The site on Na(+)-translocating NADH-quinone reductase subunit B poses a mixed chemical problem. Nonpolar side chains on its strands and helices lie among polar loops, charged residues and exposed backbone, so a binder has to cover greasy surface while finding partners for any polar groups it takes out of water. Our starting point is a three-helix minibinder of 78 residues. The structures and effects described here are a model's predictions, plausible but untested by experiment.

Target sequence: MELKELKQFVANHDNFEIRVITHSGSRFYQVELEDVEGERHMLTQRHKPMLFRSLDDVYLELKRAGIHRAYLVQHVPQDEVIGRDAHYSEPLTSRMPLVF

Starting binder: MNYKEAKKNVIKDIKKIKKTTDPKKLKIILESFIWMIEDQIKLVEKILKEENKKNFRKFLKEQRKVLKELLKAVKALN

Backbone model:
Amino acid sequence: MELKELKQFVANHDNFEIRVITHSGSRFYQVELEDVEGERHMLTQRHKPMLFRSLDDVYLELKRAGIHRAYLVQHVPQDEVIGRDAHYSEPLTSRMPLVF
Amino acid sequence: MNYKEAKKNVIKDIKKIKKTTDPKKLKIILESFIWMIEDQIKLVEKILKEENKKNFRKFLKEQRKVLKELLKAVKALN
Repeated sequence: MELKELKQFVANHDNFEIRVITHSGSRFYQVELEDVEGERHMLTQRHKPMLFRSLDDVYLELKRAGIHRAYLVQHVPQDEVIGRDAHYSEPLTSRMPLVF
Repeated sequence: MNYKEAKKNVIKDIKKIKKTTDPKKLKIILESFIWMIEDQIKLVEKILKEENKKNFRKFLKEQRKVLKELLKAVKALN
């Protein structure tokens, strides 16, 4: 979903979830929208994923779009779930609420 | 909003990854968690300067506890 479309989507839909995602070791965030069908749409600009250097920057864009809540998530590298021993470890996917 | 439950889930995840993850990968994961929590605390502190939201003060208290546990876990790797 392009950034320019986000505000209109929020105004026209009641049920969606905003996920603020960081990958382990990256030091940036991406924003993902999950709709009522469970489909996930990355927030993009010029057809590329938007990268945010801080939660303050994320907050400004989400607030501008009329979004006041999200979940903060860390994605752990998927190679940790490959193999028998890695398969027994649960990925770190704790969801921390963000309200602004 | 259930900030205490979110904190409990984070602490539980930390205990699990300590048991199951290579120490070098564990350090990266924990340092990324610390980065996220510090950034979240900064944001909420900024919001509280502009708006008096009592539930956000409780949130900060819980997140500082999470940060303390993460710092303790990283220190134990060294």

As modelled, the binder's helix 2 runs from the target's S24 and R27 past L55 to Y59, helix 1 follows the target from E90 to P97, and helix 3 reaches target V99 and F100. Every mutation is made in the binder and judged against the baseline, meaning the best design so far.

The first step pairs T20->Q in helix 1 with W35->V in helix 2, and it would seem to leave predicted affinity far lower. Position 20 has no lasting contact with either side chain. W35, however, lies against target T22, R27, F28 and Y29, and the short valine holds none of them. Losing that broad ring is the likelier cause, though the mutations are not separated.

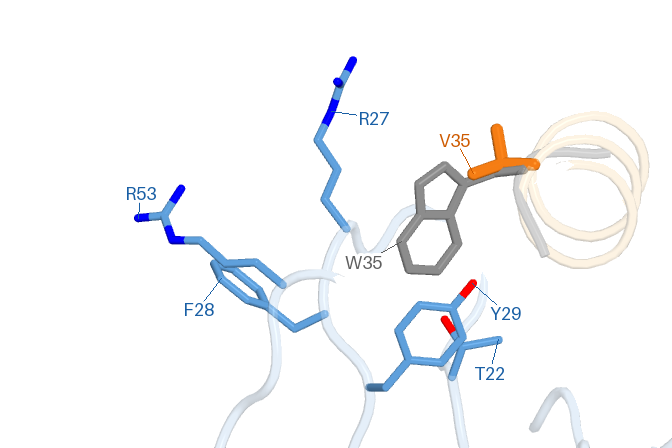
W35->V beside target T22, R27, F28 and Y29, with the old side chain gray, the new one orange and target residues blue. Throughout, dashed lines are the polar contacts of just the one model drawn; the discussion ignores those that don't recur across predictions.

Once the D39->H variant is considered, binding is expected to fall sharply relative to the baseline. From helix 2, D39 hydrogen-bonds to target Y29 and the backbone of L55, a good use of a compact carboxylate. The bulkier histidine makes neither bond and only grazes target L55, D56 and Y59, and the binder shifts on the surface.

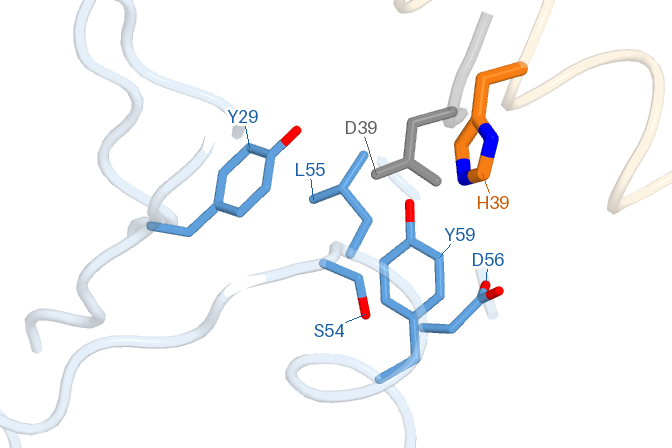
D39->H with target Y29, S54, L55, D56 and Y59.

On the matter of K16->A with W35->Y, predicted binding suffers badly. In the baseline, K16 in helix 1 forms a salt bridge with target E90, while W35 covers the patch around target F28. The model cannot place this variant reliably, so we cannot say what the new side chains touch.

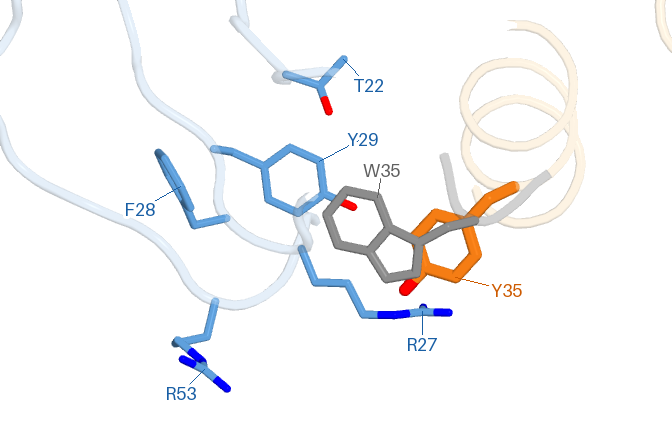
W35->Y with target T22, R27, F28, Y29 and R53.

If the binder is given W35->Y alone, it will likely bind the target worse. Tyrosine still rests on target R27 but gives up T22, F28 and Y29. The hydrogen bond from binder S32 to target R27 also goes, as does the salt bridge from binder K25 to target D79. An aromatic ring is apparently not enough, and the patch seems to need the breadth of an indole.

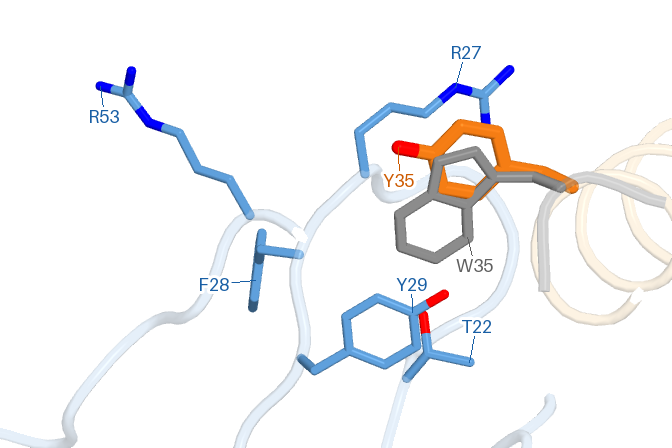
W35->Y among target T22, R27, F28 and Y29.

Adding K16->N and I17->V to helix 1 should make binding little different, and the baseline stays. Asparagine drops the salt bridge to target E90, and valine only brushes target L92, where isoleucine was packed. These contacts look dispensable here, so the missing salt bridge does not by itself explain why W35->Y fares worse alongside K16->A.

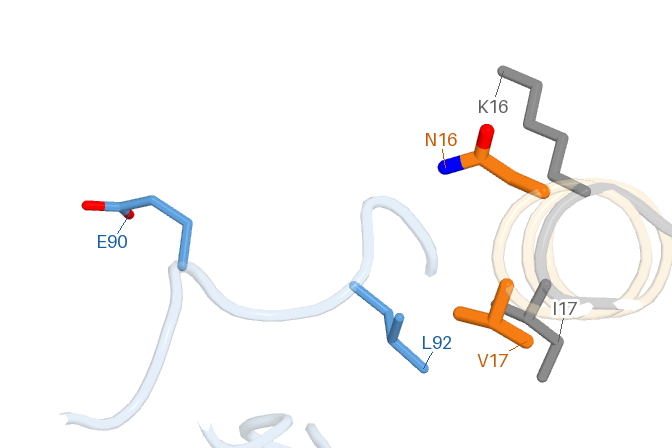
K16->N and I17->V beside target E90 and L92.

Binding by the variant with W35->Y and M36->F is predicted to trail the baseline by a wide margin. M36 in helix 2 sits against target T22, L72 and Q74. Phenylalanine keeps the first two and reaches target Y29, L55 and M96, but the binder moves and its Y35 has no stable contact. The rigid ring may be finding room at its neighbour's expense.

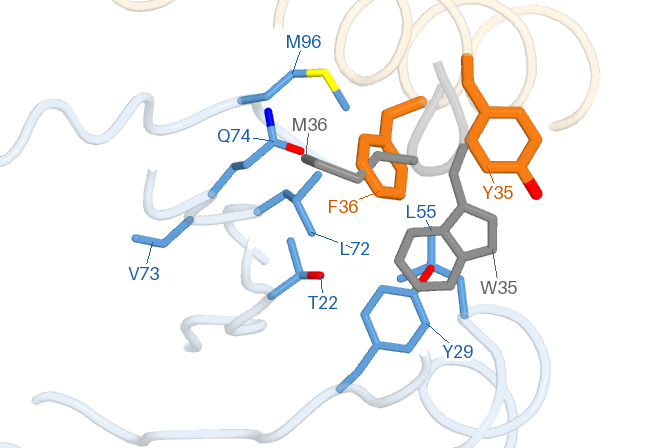
M36->F and W35->Y with target T22, Y29, L55, L72, Q74 and M96.

It would seem that F33->Y with Q40->H, both in helix 2, leaves predicted affinity higher, and the pair enters the baseline. Q40 touches target L55 and L98 and hydrogen-bonds to the backbone of P97. Histidine keeps that packing, adds target L72 and V99, and bonds to the V99 backbone instead. Binder V44 and F59 also close onto target V99, while position 33 trades target M96 for a light touch on Q74. The contacts point to the flat, polar imidazole as the useful change, but this step alone cannot assign the credit.

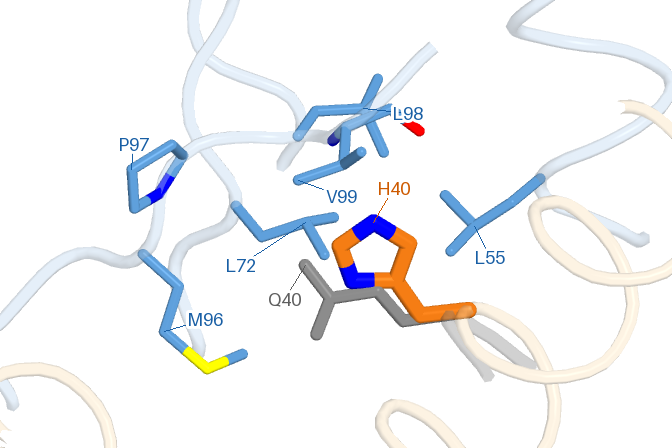
Q40->H with target L55, L72, P97, L98 and V99.

With the D22->S variant, binding is expected to stay about level with the baseline, which keeps its aspartate. D22, in the loop after helix 1, only skims target I82, and serine makes no persistent contact. There seems to be little here to gain or lose.

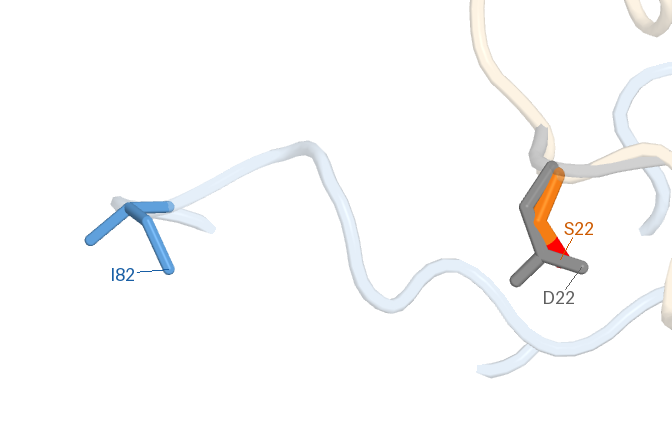
D22->S near target I82.

As for K7->A in helix 1, predicted binding improves, and the alanine is carried forward. Lysine has no regular partner on the target, and alanine just reaches target M96. The larger changes are around it, as binder Y3, V10 and I17 settle onto target P97, M96 and V76 respectively. A small, helix-favoring residue may let helix 1 seat better. The gain comes despite some lost contacts, including the bond from binder H40 to the target's V99 backbone.

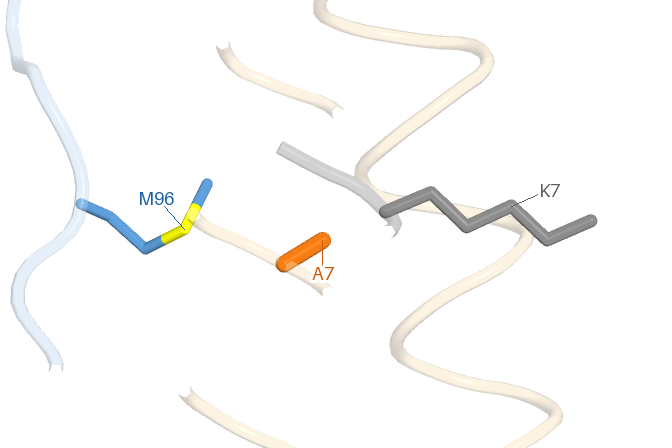
K7->A near target M96.

If the binder is given W35->T, it will likely bind far worse. Threonine keeps no hold on target T22, R27, F28 or Y29, and the binder changes position. Like valine it is short and beta-branched, and its hydroxyl apparently does nothing to replace the missing ring surface.

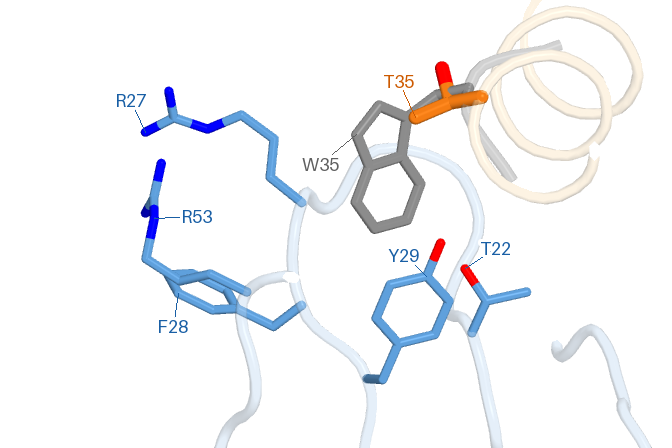
W35->T with target T22, R27, F28 and Y29.

Adding H40->M and F56->W should make binding much weaker. Methionine retains target L55, L72 and L98 and adds M96, while the tryptophan in helix 3 adds target L98 to V99 and F100. Those local contacts do not explain the loss. Farther away, binder K16 leaves target E90 and L92, and binder I17 leaves target V76, so the new packing may disturb the seating of helix 1. Neither mutation can be blamed individually.

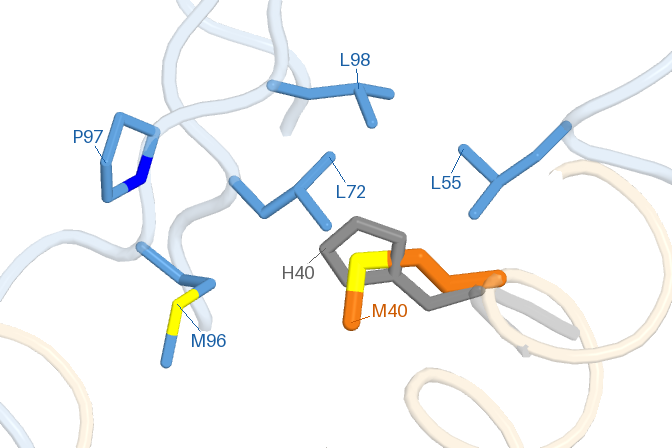
H40->M with target L55, L72, M96 and L98.

Binding by the L67->M variant is predicted to resemble that of the baseline, and it is not adopted. This helix 3 leucine is only just within reach of target M96, and methionine has no settled contact. Binder K25 gains a salt bridge to target D79 and binder Y33 meets target V76, with no evident benefit.

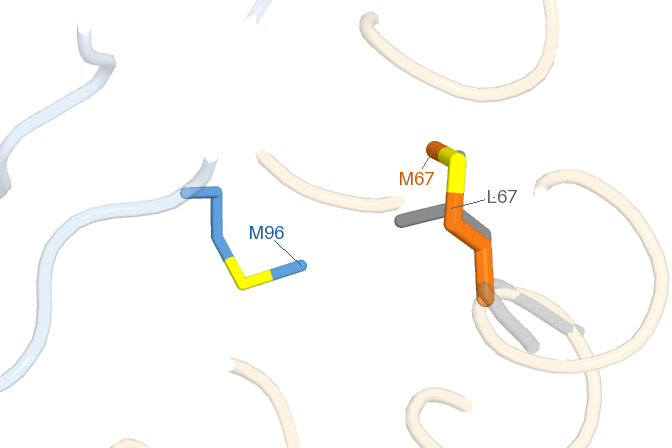
L67->M near target M96.

It would seem that Y3->H with E50->D leaves modelled affinity lower. Y3, early in helix 1, lies on target P97, whereas histidine merely grazes target V99. E50 in helix 2 hydrogen-bonds to target Y59, and aspartate, a methylene shorter, loses that bond. The binder also shifts. The lost ring-on-proline packing, the shorter reach or both could be responsible.

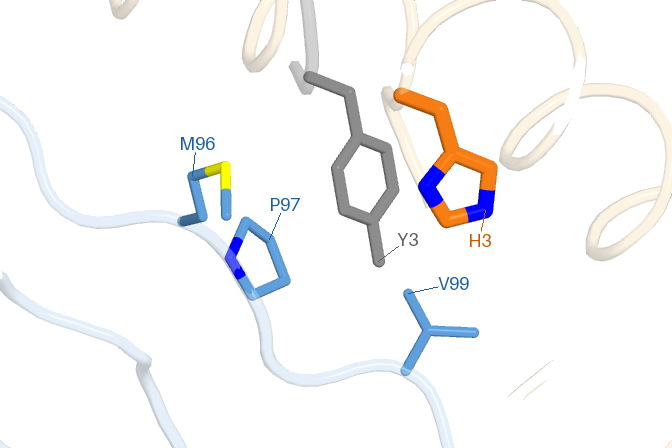
Y3->H beside target M96, P97 and V99.

Once the reversion H40->Q is considered, binding is expected to drop far below the baseline. With binder Y33 and A7 still present, this step isolates the value of the histidine. Glutamine touches the same target L55, L72 and L98 and even restores the bond to the P97 backbone, yet binder D13 and K16 lose their packing on target L92, and binder I17 comes off target V76. Ring shape may therefore matter more than the extra bond, perhaps by setting how the whole binder sits.

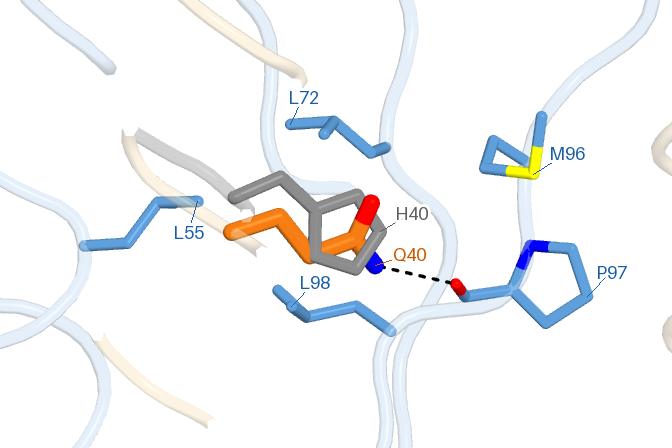
H40->Q with target L55, L72, P97 and L98.

On the matter of L60->I in helix 3, computed binding suffers. Leucine makes only glancing contact with target V99, and isoleucine loses even that. Binder Y3, A6 and K16 also come away from target P97, M96 and L92, although binder H40 regains its bond to the target's V99 backbone. So small a direct contact explains little, and branching near the backbone may instead alter how the helices fit together.

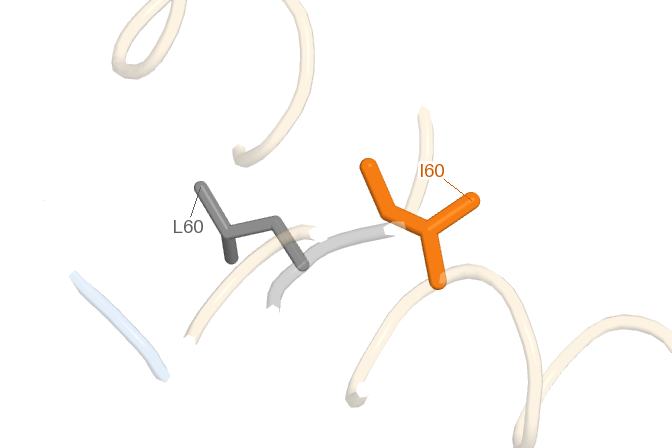
L60->I, with the old binder laid onto the new pose and no target residue near enough to draw.

If the binder is given E31->D and H40->Q together, it will likely bind much worse. Either acid at position 31 in helix 2 only brushes target R27. Glutamine again bonds to the target's P97 backbone, and binder I17 again loses target V76. The reversion is enough to account for the result, and there is no sign that the shorter acid compensates.

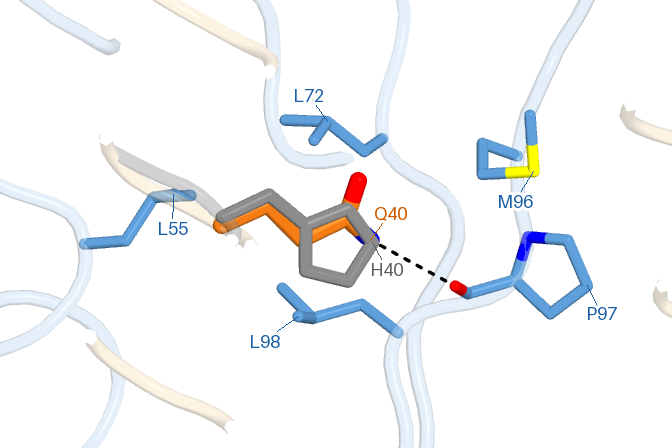
H40->Q among target L55, L72, M96, P97 and L98.

Adding D13->L and W35->Y should make binding far weaker. D13 in helix 1 hydrogen-bonds to the backbone of target T93 and S94 and to the S94 side chain. Leucine preserves the packing on target L92 and S94 but cannot make those bonds. Tyrosine finds the backbone of target R53, yet of the tryptophan's patch it covers only R27. Since W35->Y already carries a cost on the starting design, the leucine's share is uncertain.

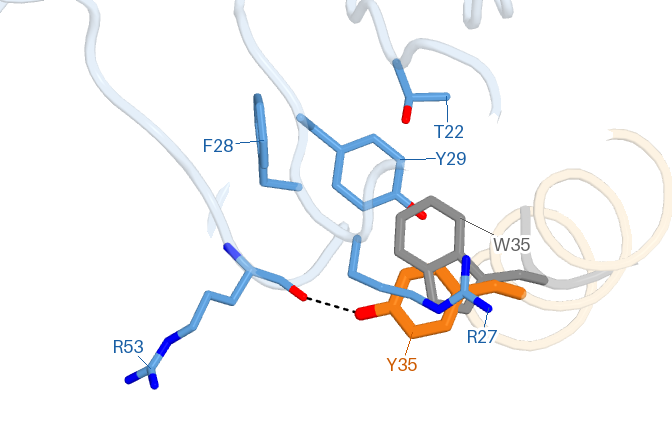
W35->Y beside target T22, R27, F28, Y29 and R53.

Binding by the variant with W35->Y and D39->E is predicted to fall far behind the baseline. Glutamate keeps the hydrogen bonds to target Y29 and the L55 backbone, while tyrosine again rests only on target R27. The binder shifts, and helix 1 rearranges its contacts, losing the salt bridge to target E90. Making the same bonds with a longer side chain may displace the binder, though that effect is not separated from the tyrosine's.

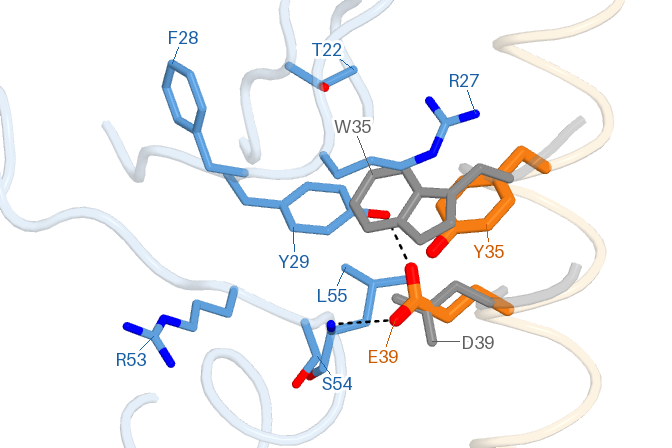
D39->E and W35->Y with target T22, R27, F28, Y29 and L55.

The best design overall carries K7->A, F33->Y and Q40->H. It is predicted to bind far better than the starting binder, and its interface is modelled with confidence.

Final binder: MNYKEAAKNVIKDIKKIKKTTDPKKLKIILESYIWMIEDHIKLVEKILKEENKKNFRKFLKEQRKVLKELLKAVKALN

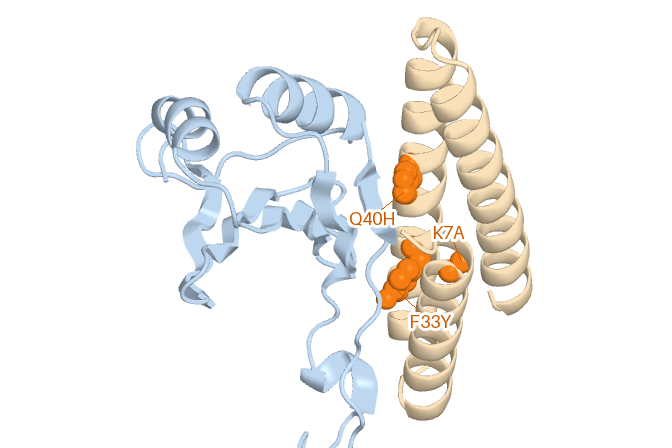
The final complex, with the target pale blue, the binder pale orange, and the side chains from K7->A, F33->Y and Q40->H as orange spheres.

The predictions favor a binder anchored by helix 2. Position 35 wants tryptophan, broad enough to span target T22, R27, F28 and Y29. Position 39 wants aspartate, a short acceptor for target Y29 and the L55 backbone. Position 40 wants histidine against target L55, L72 and L98. Methionine at 36 and phenylalanine at 56 are sensible to keep, though their replacements appear only in paired mutations, and the contribution of tyrosine at 33 is never isolated.

Along helix 1, the model prefers a small alanine at 7 near target M96 and, less certainly, tyrosine at 3 over target P97 and aspartate at 13 bonded to target T93 and S94. In helix 3 it prefers leucine to isoleucine at 60. Binder positions 16, 17, 22 and 67 each tolerate at least one substitution. The changes to avoid are shrinking the side chain at 35, putting histidine at 39 and returning to glutamine at 40. Extra local contacts deserve caution too, because on this target they can come with a displaced binder and weaker predicted binding.